Fitting a Minibinder to an ArsR Family Transcriptional Regulator

A protein surface that mixes exposed hydrophobic side chains with histidines, charged groups and open strand backbone poses a double problem. A binder must cover the oily parts while leaving each polar group either a hydrogen-bonding partner or access to water. The site considered here, on an ArsR family transcriptional regulator, was of this kind, and the binder was a helical miniprotein of 89 residues.

Target sequence: MERDGDAVTPLESRTRSRVLHLVSTDGPITAAELGRELDLTPAAVRRHLDALVEQGAITEHEPVGARRGRGRPARAYVVAAAGHRALETDYDALAVDVLRFLKEQVGSGAVSEFARERIAALEERYAARLAEAGDDPSARTEALVTALTEDGFAATARPVGAGGLTGVQLCQGHCPVQQVAAEFPAFCEAETDAFSRLLGVHVQRLATLAGGHHVCTTFIPTAELARKPRVGSGVDQETDHITEGFSS

Starting binder sequence: SDEEKFERFLQNKIIAFYVYLELGEEVGGNKDFKKRIDKARKSIDRAQSEEEVYDIISKLLKELIEETDSEKLKEAFKKALEKVTKFFQ

Predicted complex (target, then binder):
């Protein structure tokens, strides 16, 4: 019997949503990885991926590492604009409308203040979580990743280094307020500031979904950079603790 | 590949971050230079391309080189500019 790619069963729709969520969490991810995680055949996975690509929900992304030698490179996938919208609720559009109205009636300063207040509430919840993790920077970063993922950010962390400049890259594969953050940068700026306060180090935002990249990522320097706050001593202008964290 | 380009872009921002940390130490108590370094750093947060990252940091360094009366700072800024140019090619 002939099948049209436009029709989808309830089971296929549920499975396709699971694929989309996994790409959001673990992307860039390959069909082989998805098959393993979902216990699906390669053909079933490719069918869902092809449909999601056609819908604009995901897009192909060339994976890191040229170790493949020859032949066709393995295709990896990340969430694209329509996929981020499918992961959102109808309330996202309403929120943007409300904030535009606030800006028009009161001014952009009011939107920025709201962003800081909303992020401050999130920061307070995360601070309690990080306090439970103790003083170890790695444990605190893991607690932050867990808290972000519980809030729907699909967060992960990975070690990174370049020319002796090492640290941790905190990645957020989804932003529950992406449309809002795209129009009102104060939200991402407040979030970045909150990460810095929560972790006790100066962090660097590298990319955001709101800015059009396929992931939000923030660089968190490690202790070998000697950037650790020396514990709430009231003044931090003496910087003689910078010994040689930058040698390559 | 797309991922290689993305990773290079992220690495360029990490490099800029460390250059700004070094500059902050080099300028010491010069409040004007510190404010300008902080402003340039925030501009890096919003940069969308390697060219934009390079343009922001190189412009700052060239301005500081011209404006400082300190030969020590001038030499430090020139060394930083060489590093940035080498990394960004």
């Amino acid at each position: 019997m002939e099948r049209d790619g436009d029709a989808v069963t309830p089971l296929e729709s549920r499975t396709r949503s699971r694929v989309l969520h996994l790409v959001s969490t673990d992307g860039p991810i390959t069909a082989a990885e998805l098959g393993r995680e979902l216990d699906l055949t390669p053909a079933a996975v490719r069918r869902h991926l092809d449909a999601l690509v056609e819908q604009g929900a995901i897009t192909e992304h060339e994976p890191v590492g040229a170790r493949r030698g020859r032949g066709r490179p393995a295709r990896a996938y990340v969430v694209a604009a329509a996929g981020h919208r499918a992961l959102e609720t109808d309330y996202d559009a309403l929120a943007v409308d409300v904030l535009r109205f606030l800006k028009e009636q009161v001014g952009s300063g009011a939107v920025s203040e709201f962003a800081r207040e909303r992020i401050a509430a999130l920061e307070e919840r995360y601070a309690a979580r990080l306090a439970e993790a103790g003083d170890d920077p790695s444990a605190r970063t893991e607690a932050l990743v867990t808290a972000l993922t519980e809030d729907g950010f699909a967060a992960t962390a990975r070690p990174v280094g370049a020319g002796g400049l090492t640290g941790v890259q905190l990645c957020q594969g989804h932003c529950p307020v992406q449309q809002v953050a795209a129009e009102f940068p104060a939200f991402c700026e407040a979030e970045t500031d909150a990460f810095s306060r929560l972790l006790g180090v100066h962090v660097q935002r590298l990319a955001t979904l709101a800015g059009g990249h396929h992931v939000c990522t923030t660089f968190i320097p490690t202790a070998e950079l000697a950037r650790k706050p020396r514990v709430g001593s009231g003044v931090d202008q003496e910087t003689d603790h910078i010994t040689e964290g930058f040698s390559s | 590949s797309d991922e290689e380009k993305f990773e290079r872009f992220l690495q360029n921002k990490i490099i800029a971050f460390y250059v700004y940390l070094e500059l902050g130490e080099e300028v010491g108590g010069n409040k004007d230079f510190k404010k300008r370094i902080d402003k340039a750093r925030k501009s890096i947060d919003r940069a969308q391309s390697e060219e934009e990252v390079y343009d922001i940091i190189s412009k700052l360094l060239k301005e500081l080189i011209e404006e400082t009366d300190s030969e020590k700072l001038k030499e430090a800024f020139k060394k930083a500019l060489e590093k940035v140019t080498k990394f960004f090619q």

All structures and outcomes were computed, and none was measured at the bench. In the starting model, the binder's first helix lay across target Leu165, Leu206 and Phe219, while its second helix met a more polar stretch that included target His202, Gln204 and Arg205. Each round made one swap in the binder and compared the result with the parent sequence, the best design up to that point.

Round 1. With glutamate in place of Lys34, predicted binding was unchanged. This position in the second helix made no lasting contact with the target as either residue, so the reversed charge had no evident partner to act on. The parent sequence kept lysine.

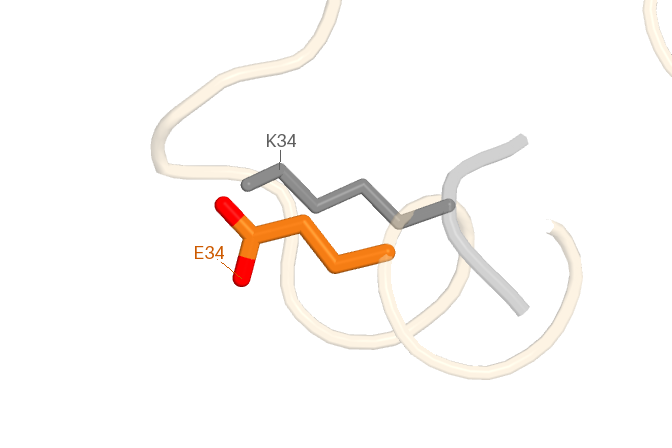
Glutamate (orange) in place of binder Lys34 (gray), with no target residue (blue in the close-ups) near enough to be drawn. The close-ups each come from a single predicted structure, whose polar contacts are dashed; the discussion ignores those that don't recur across predictions.

Round 2. Tyrosine in place of Ile14 was predicted to impair binding. Isoleucine, in the first helix, had rested against target Leu165, Leu206 and Phe219. Tyrosine added a hydrogen bond to the backbone of target Leu165 but lost touch with target Leu206, and binder Gln11 parted from target Ala162. The long, flat ring probably fitted this hydrophobic patch less well than a compact branched chain, and isoleucine stayed.

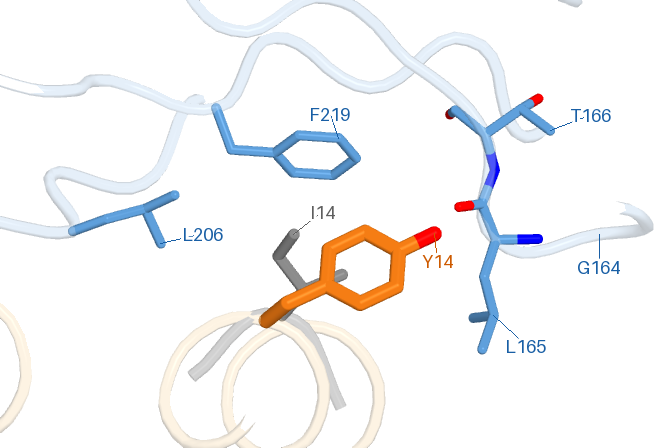
Tyrosine in place of binder Ile14, with target Leu165, Leu206 and Phe219.

Round 3. Aspartate in place of Gln48 was expected neither to help nor to hurt. Although the binder shifted on the target, both residues formed a hydrogen bond from this loop position to target His213. Either polar group apparently served, and glutamine was retained.

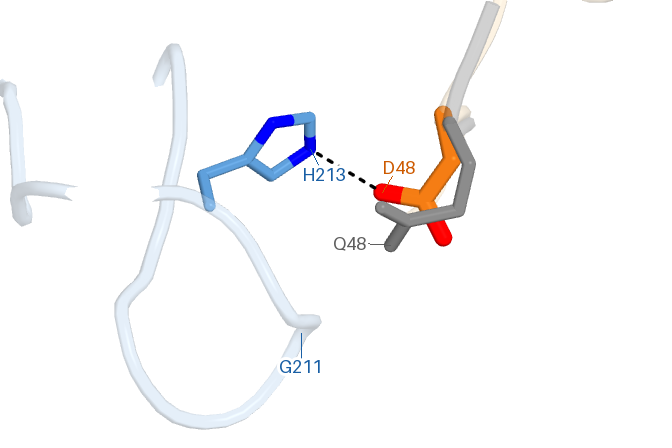
Aspartate in place of binder Gln48, with target Gly211 and His213.

Round 4. Phenylalanine in place of Tyr18 left predicted affinity about the same. Both rings reached from the first helix to target Leu165 and Phe219, though the binder moved and its Gln11 left target Ala162. The ring seemed to matter more than the hydroxyl on this nonpolar surface. The swap was not adopted.

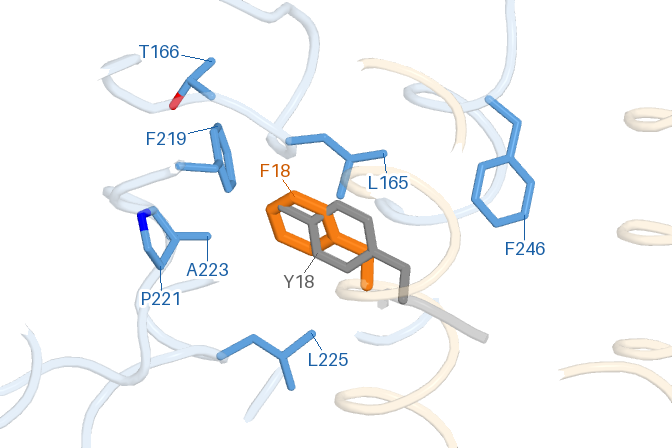
Phenylalanine in place of binder Tyr18, with target Leu165, Thr166, Phe219 and Pro221.

Round 5. Glutamate in place of Asp45 was predicted to improve binding. Aspartate, in the second helix, had hydrogen-bonded to target Gln204 and leaned on target Arg205. Glutamate kept only the latter contact, and binder Gln11 lost target Ala162, so the contacts did not explain the gain. Possibly a carboxylate held close to the helix backbone suited this spot poorly. Glu45 entered the parent sequence.

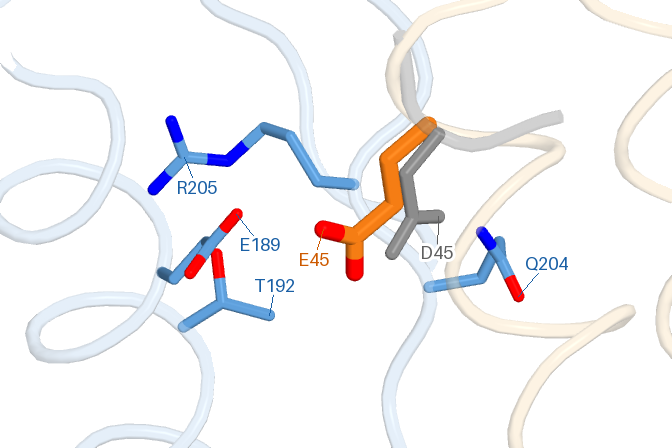
Glutamate in place of binder Asp45, with target Glu189, Thr192, Gln204 and Arg205.

Round 6. Predicted binding was essentially unchanged by leucine in place of Ile44. From the second helix, isoleucine had only grazed target Gln204, whereas leucine settled against it as the binder changed position. The closer contact brought no net benefit, and isoleucine remained.

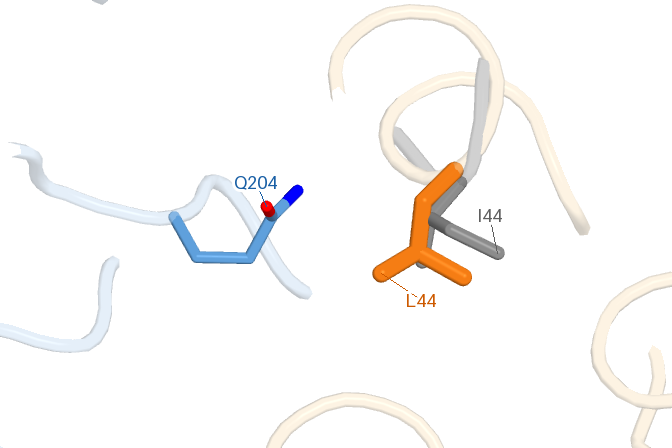
Leucine in place of binder Ile44 beside target Gln204, with the old binder laid onto the new pose.

Round 7. Lysine in place of Tyr20 was predicted to diminish binding sharply. Neither residue at this first-helix position touched the target consistently, yet the binder shifted, its Phe17 lost target Val203, and its Gln48 lost the hydrogen bond to target His213. The aromatic ring may have supported the binder's shape or placement in a way that a flexible, charged chain could not. Tyrosine was kept.

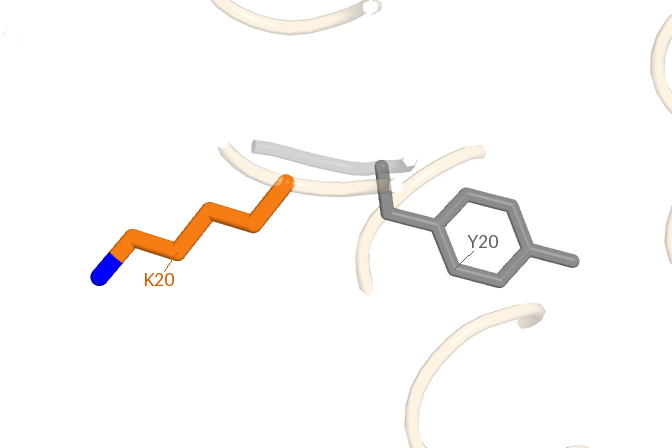
Lysine in place of binder Tyr20, with the old binder laid onto the new pose and no target residue in range.

Round 8. With lysine in place of Leu10, predicted affinity was far lower. Leucine, in the first helix, had lain against target Leu206, while the variant could not be placed on the target with any certainty. A likely cause was the cost of stripping water from a charged amine to set it against a hydrocarbon side chain. The swap was discarded.

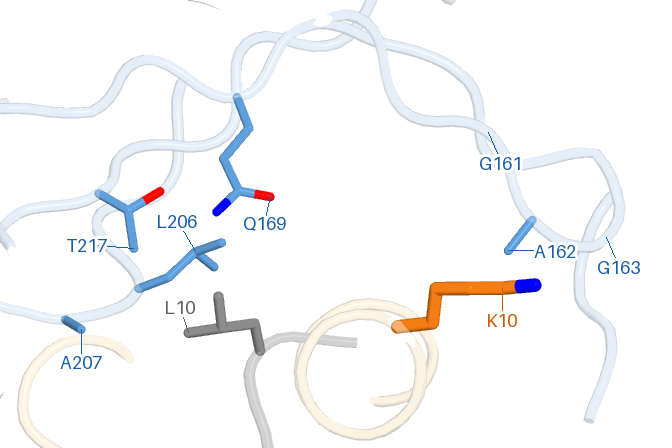
Lysine in place of binder Leu10, laid onto the earlier pose, with target Gln169, Leu206, Ala207 and Thr217.

Round 9. Histidine in place of Lys83 made no appreciable difference to predicted binding. Lysine, in the fourth helix, had lacked a regular target partner. In the variant, both the histidine and binder Ala80 touched target Phe246. That residue lay near the end of the target chain, perhaps too mobile a place to offer a useful hold. The parent sequence stood.

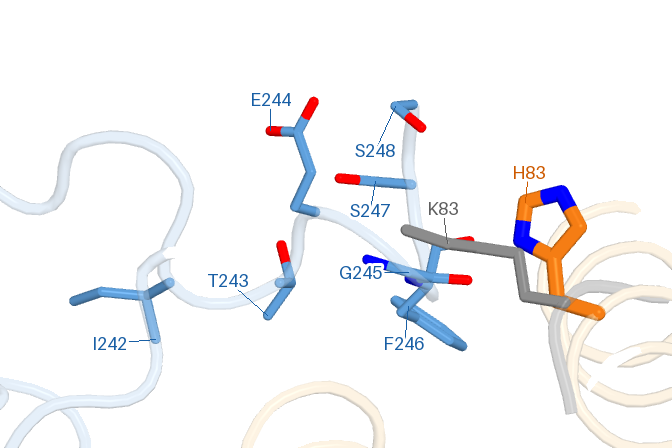
Histidine in place of binder Lys83, with target Ile242 through Ser248, including Phe246.

Round 10. Leucine in place of Arg41 was expected to hurt binding severely. Arginine, in the second helix, had only brushed target His202, Val203 and Gln204, and leucine held no contact. The binder moved, bringing its Phe87 onto target Leu165 but breaking the salt bridge from its Lys42 to target Asp193. Binder Glu45 and Gln48 also lost target Arg205 and His213, respectively. The long polar side chain seemingly helped to align this side of the interface, and it was retained.

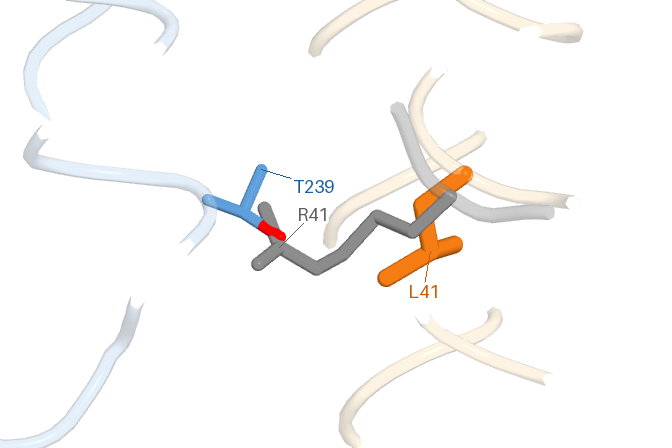
Leucine in place of binder Arg41, with target Thr239 and the old binder laid onto the new pose.

Round 11. Asparagine in place of Leu23 greatly reduced predicted binding. Leucine had made no persistent target contact, and the variant yielded no reliable bound arrangement, so contacts offered no explanation. Asparagine is polar and a poor helix former, and it may have unsettled the first helix or its fit within the binder. Leucine stayed.

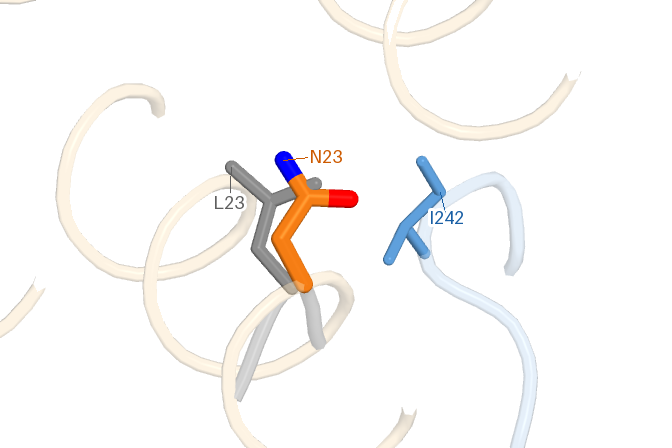
Asparagine in place of binder Leu23, laid onto the earlier pose, with target Ile242.

Round 12. Phenylalanine in place of Tyr18, now alongside binder Glu45, again left predicted binding unchanged. In this parent sequence tyrosine also touched target Ala223 and hydrogen-bonded to the backbone of target Thr166. Phenylalanine gave up both while still covering target Leu165 and Phe219, further evidence that the hydroxyl was dispensable. The swap was not carried forward.

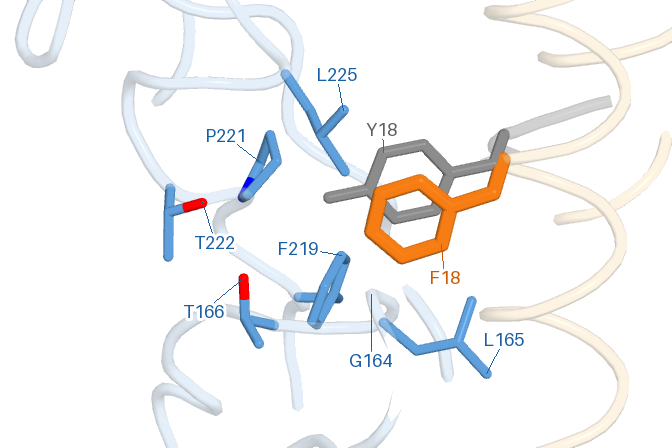
Phenylalanine in place of binder Tyr18, with target Leu165, Thr166, Phe219 and Leu225.

Round 13. Glutamate in place of Lys34 was this time predicted to boost binding. As before, neither residue had a stable target partner, which left the gain unexplained by direct contact. The parent sequence differed from that of round 1 only by Glu45, so any electrostatic or conformational benefit apparently depended on that background. Glu34 joined the parent sequence.

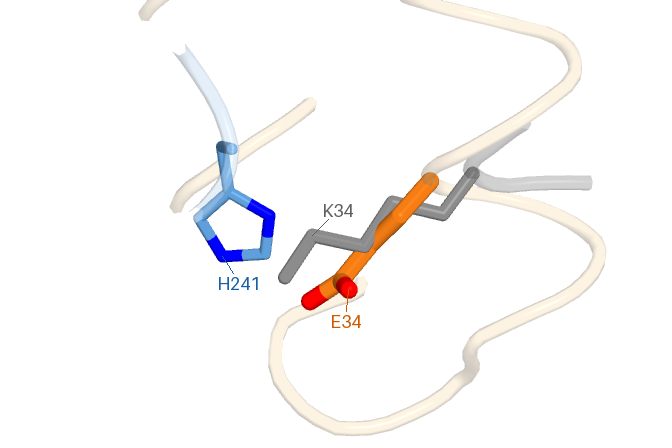
Glutamate in place of binder Lys34, with target His241.

Round 14. Leucine in place of Ile44, tried in the new parent sequence, lowered predicted affinity. Leucine again pressed on target Gln204, which isoleucine had scarcely reached, and the binder shifted. Backbone-mediated hydrogen bonds were lost between binder Arg41 and target Gln204 and between binder Glu45 and target Arg205. The differently branched side chain may have nudged the second helix off the target strand, and it was rejected.

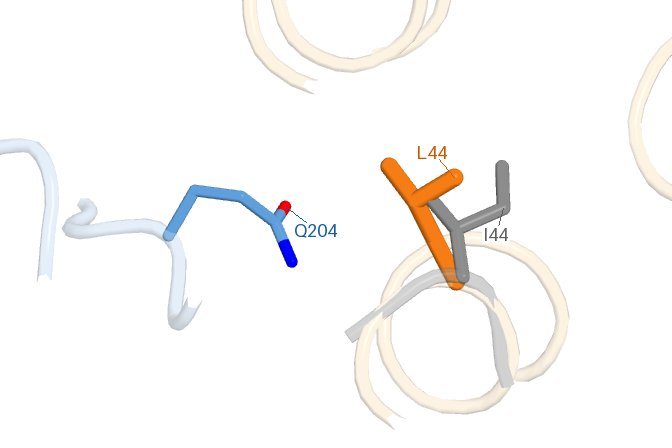
Leucine in place of binder Ile44 near target Gln204, with the old binder superposed on the new pose.

Round 15. With serine in place of Glu45, predicted binding held steady. Glutamate had touched target Gln204 and Arg205 and hydrogen-bonded to the latter's backbone, while serine merely rested on that arginine. Neither length nor negative charge appeared essential, so the gain in round 5 may have come from removing aspartate. Glutamate remained in the parent sequence.

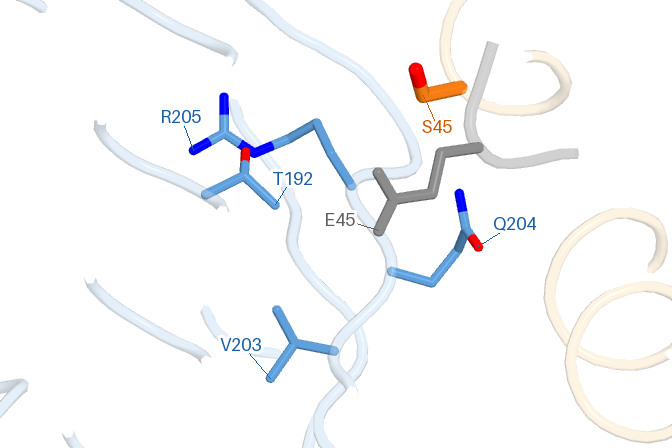
Serine in place of binder Glu45, with target Thr192, Val203, Gln204 and Arg205.

Round 16. Leucine in place of Gly24 gave higher predicted affinity. Glycine, lacking a side chain, had made no sustained contact from this late turn of the first helix, whereas leucine reached target His202. A histidine ring offers a flat face that a hydrocarbon can cover, and leucine also favors a helix far more than glycine does. Either effect could have contributed, and Leu24 was carried forward.

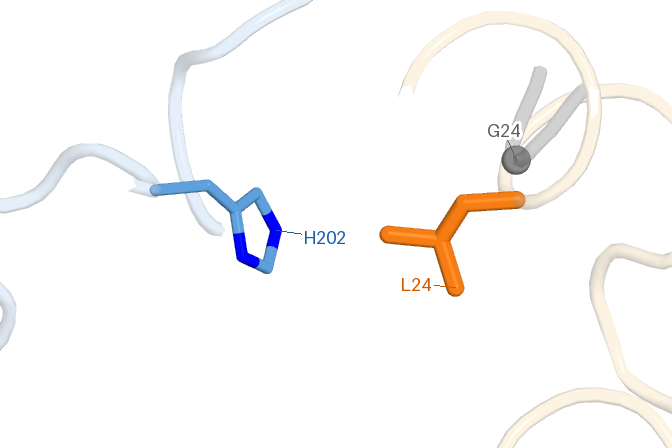
Leucine in place of binder Gly24, with target His202.

Round 17. Leucine in place of Ile44, with binder Leu24 now present, was again predicted to impair binding. The fuller contact with target Gln204 returned, as did the displacement of the binder, whose Tyr20 and Leu24 both lost hold of target His202. A local gain on the second helix seemed to be paid for on the first. Isoleucine was kept.

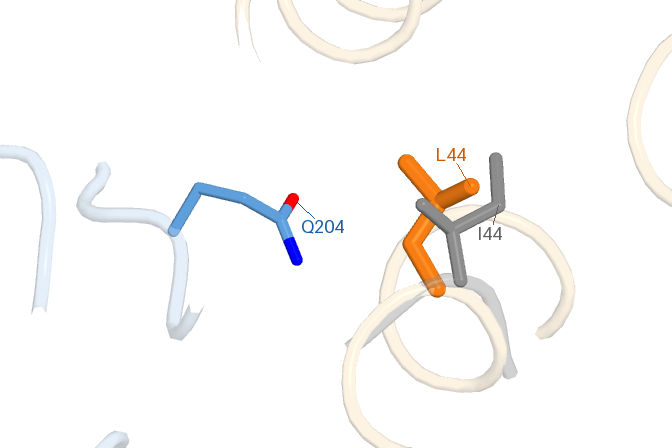
Leucine in place of binder Ile44, with target Gln204 and the old binder overlaid on the new pose.

Round 18. Lysine in place of Tyr20 once more reduced predicted binding by a wide margin. Tyrosine now lay against target His202 and hydrogen-bonded to it, and lysine did neither. As the binder moved, its Tyr18 gained target Leu225, but its Leu21 lost target Leu225 and Ala226 and its Leu24 lost target His202. Because this swap had also fared badly when tyrosine had no such contacts, the ring probably served a structural role as well. The parent sequence was left as it was.

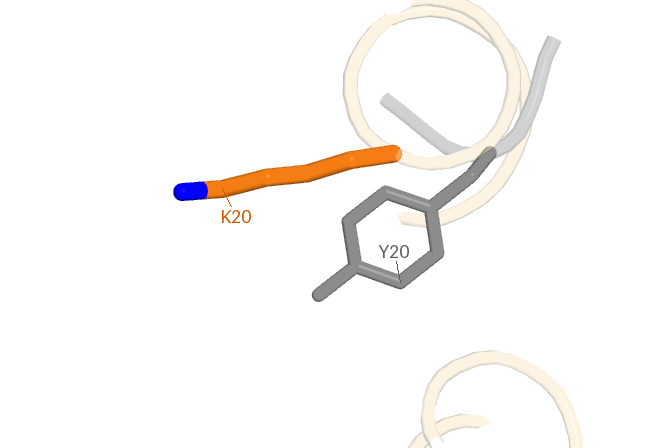
Lysine in place of binder Tyr20, with the old binder overlaid on the new pose and no target residue close enough to show.

The best design overall was the one formed in round 16, with leucine in place of Gly24, glutamate in place of Lys34 and glutamate in place of Asp45. Its predicted affinity was far higher than that of the starting binder, and its interface was modelled with confidence.

Final binder sequence: SDEEKFERFLQNKIIAFYVYLELLEEVGGNKDFEKRIDKARKSIERAQSEEEVYDIISKLLKELIEETDSEKLKEAFKKALEKVTKFFQ

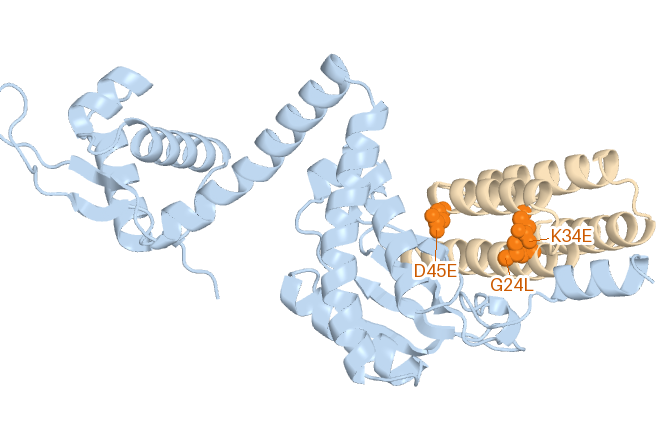
The final complex, with the target pale blue, the binder pale orange and the side chains that differ from the start as orange spheres.

Against this target, the predictions favored a first helix with a long hydrophobic face. Aliphatic side chains at binder positions 10 and 14 covered target Leu206, aromatic rings at 17 and 18 met target Phe219, and binder Phe6 and Phe9 lay on target His213. Farther along, binder Tyr20, Leu21 and Leu24 gathered around target His202. Polar links bordered this face, from binder Glu7, Lys13 and Lys42 to target Arg158, the Leu206 backbone and Asp193, respectively. The roles of binder positions 6, 7, 9, 13, 17, 21 and 42 rested on modelled contacts alone, since none was swapped.

On the binder's second helix, the predictions favored arginine at 41 beside the target strand, isoleucine at 44, glutamate or serine at 45 and, once Glu45 was present, glutamate at 34. Loop position 48 accepted glutamine or aspartate as a partner for target His213. They disfavored lysine at binder positions 10 and 20, tyrosine at 14, asparagine at 23, leucine at 41 and, in the later parent sequences, leucine at 44, where a closer local fit came with the loss of contacts elsewhere.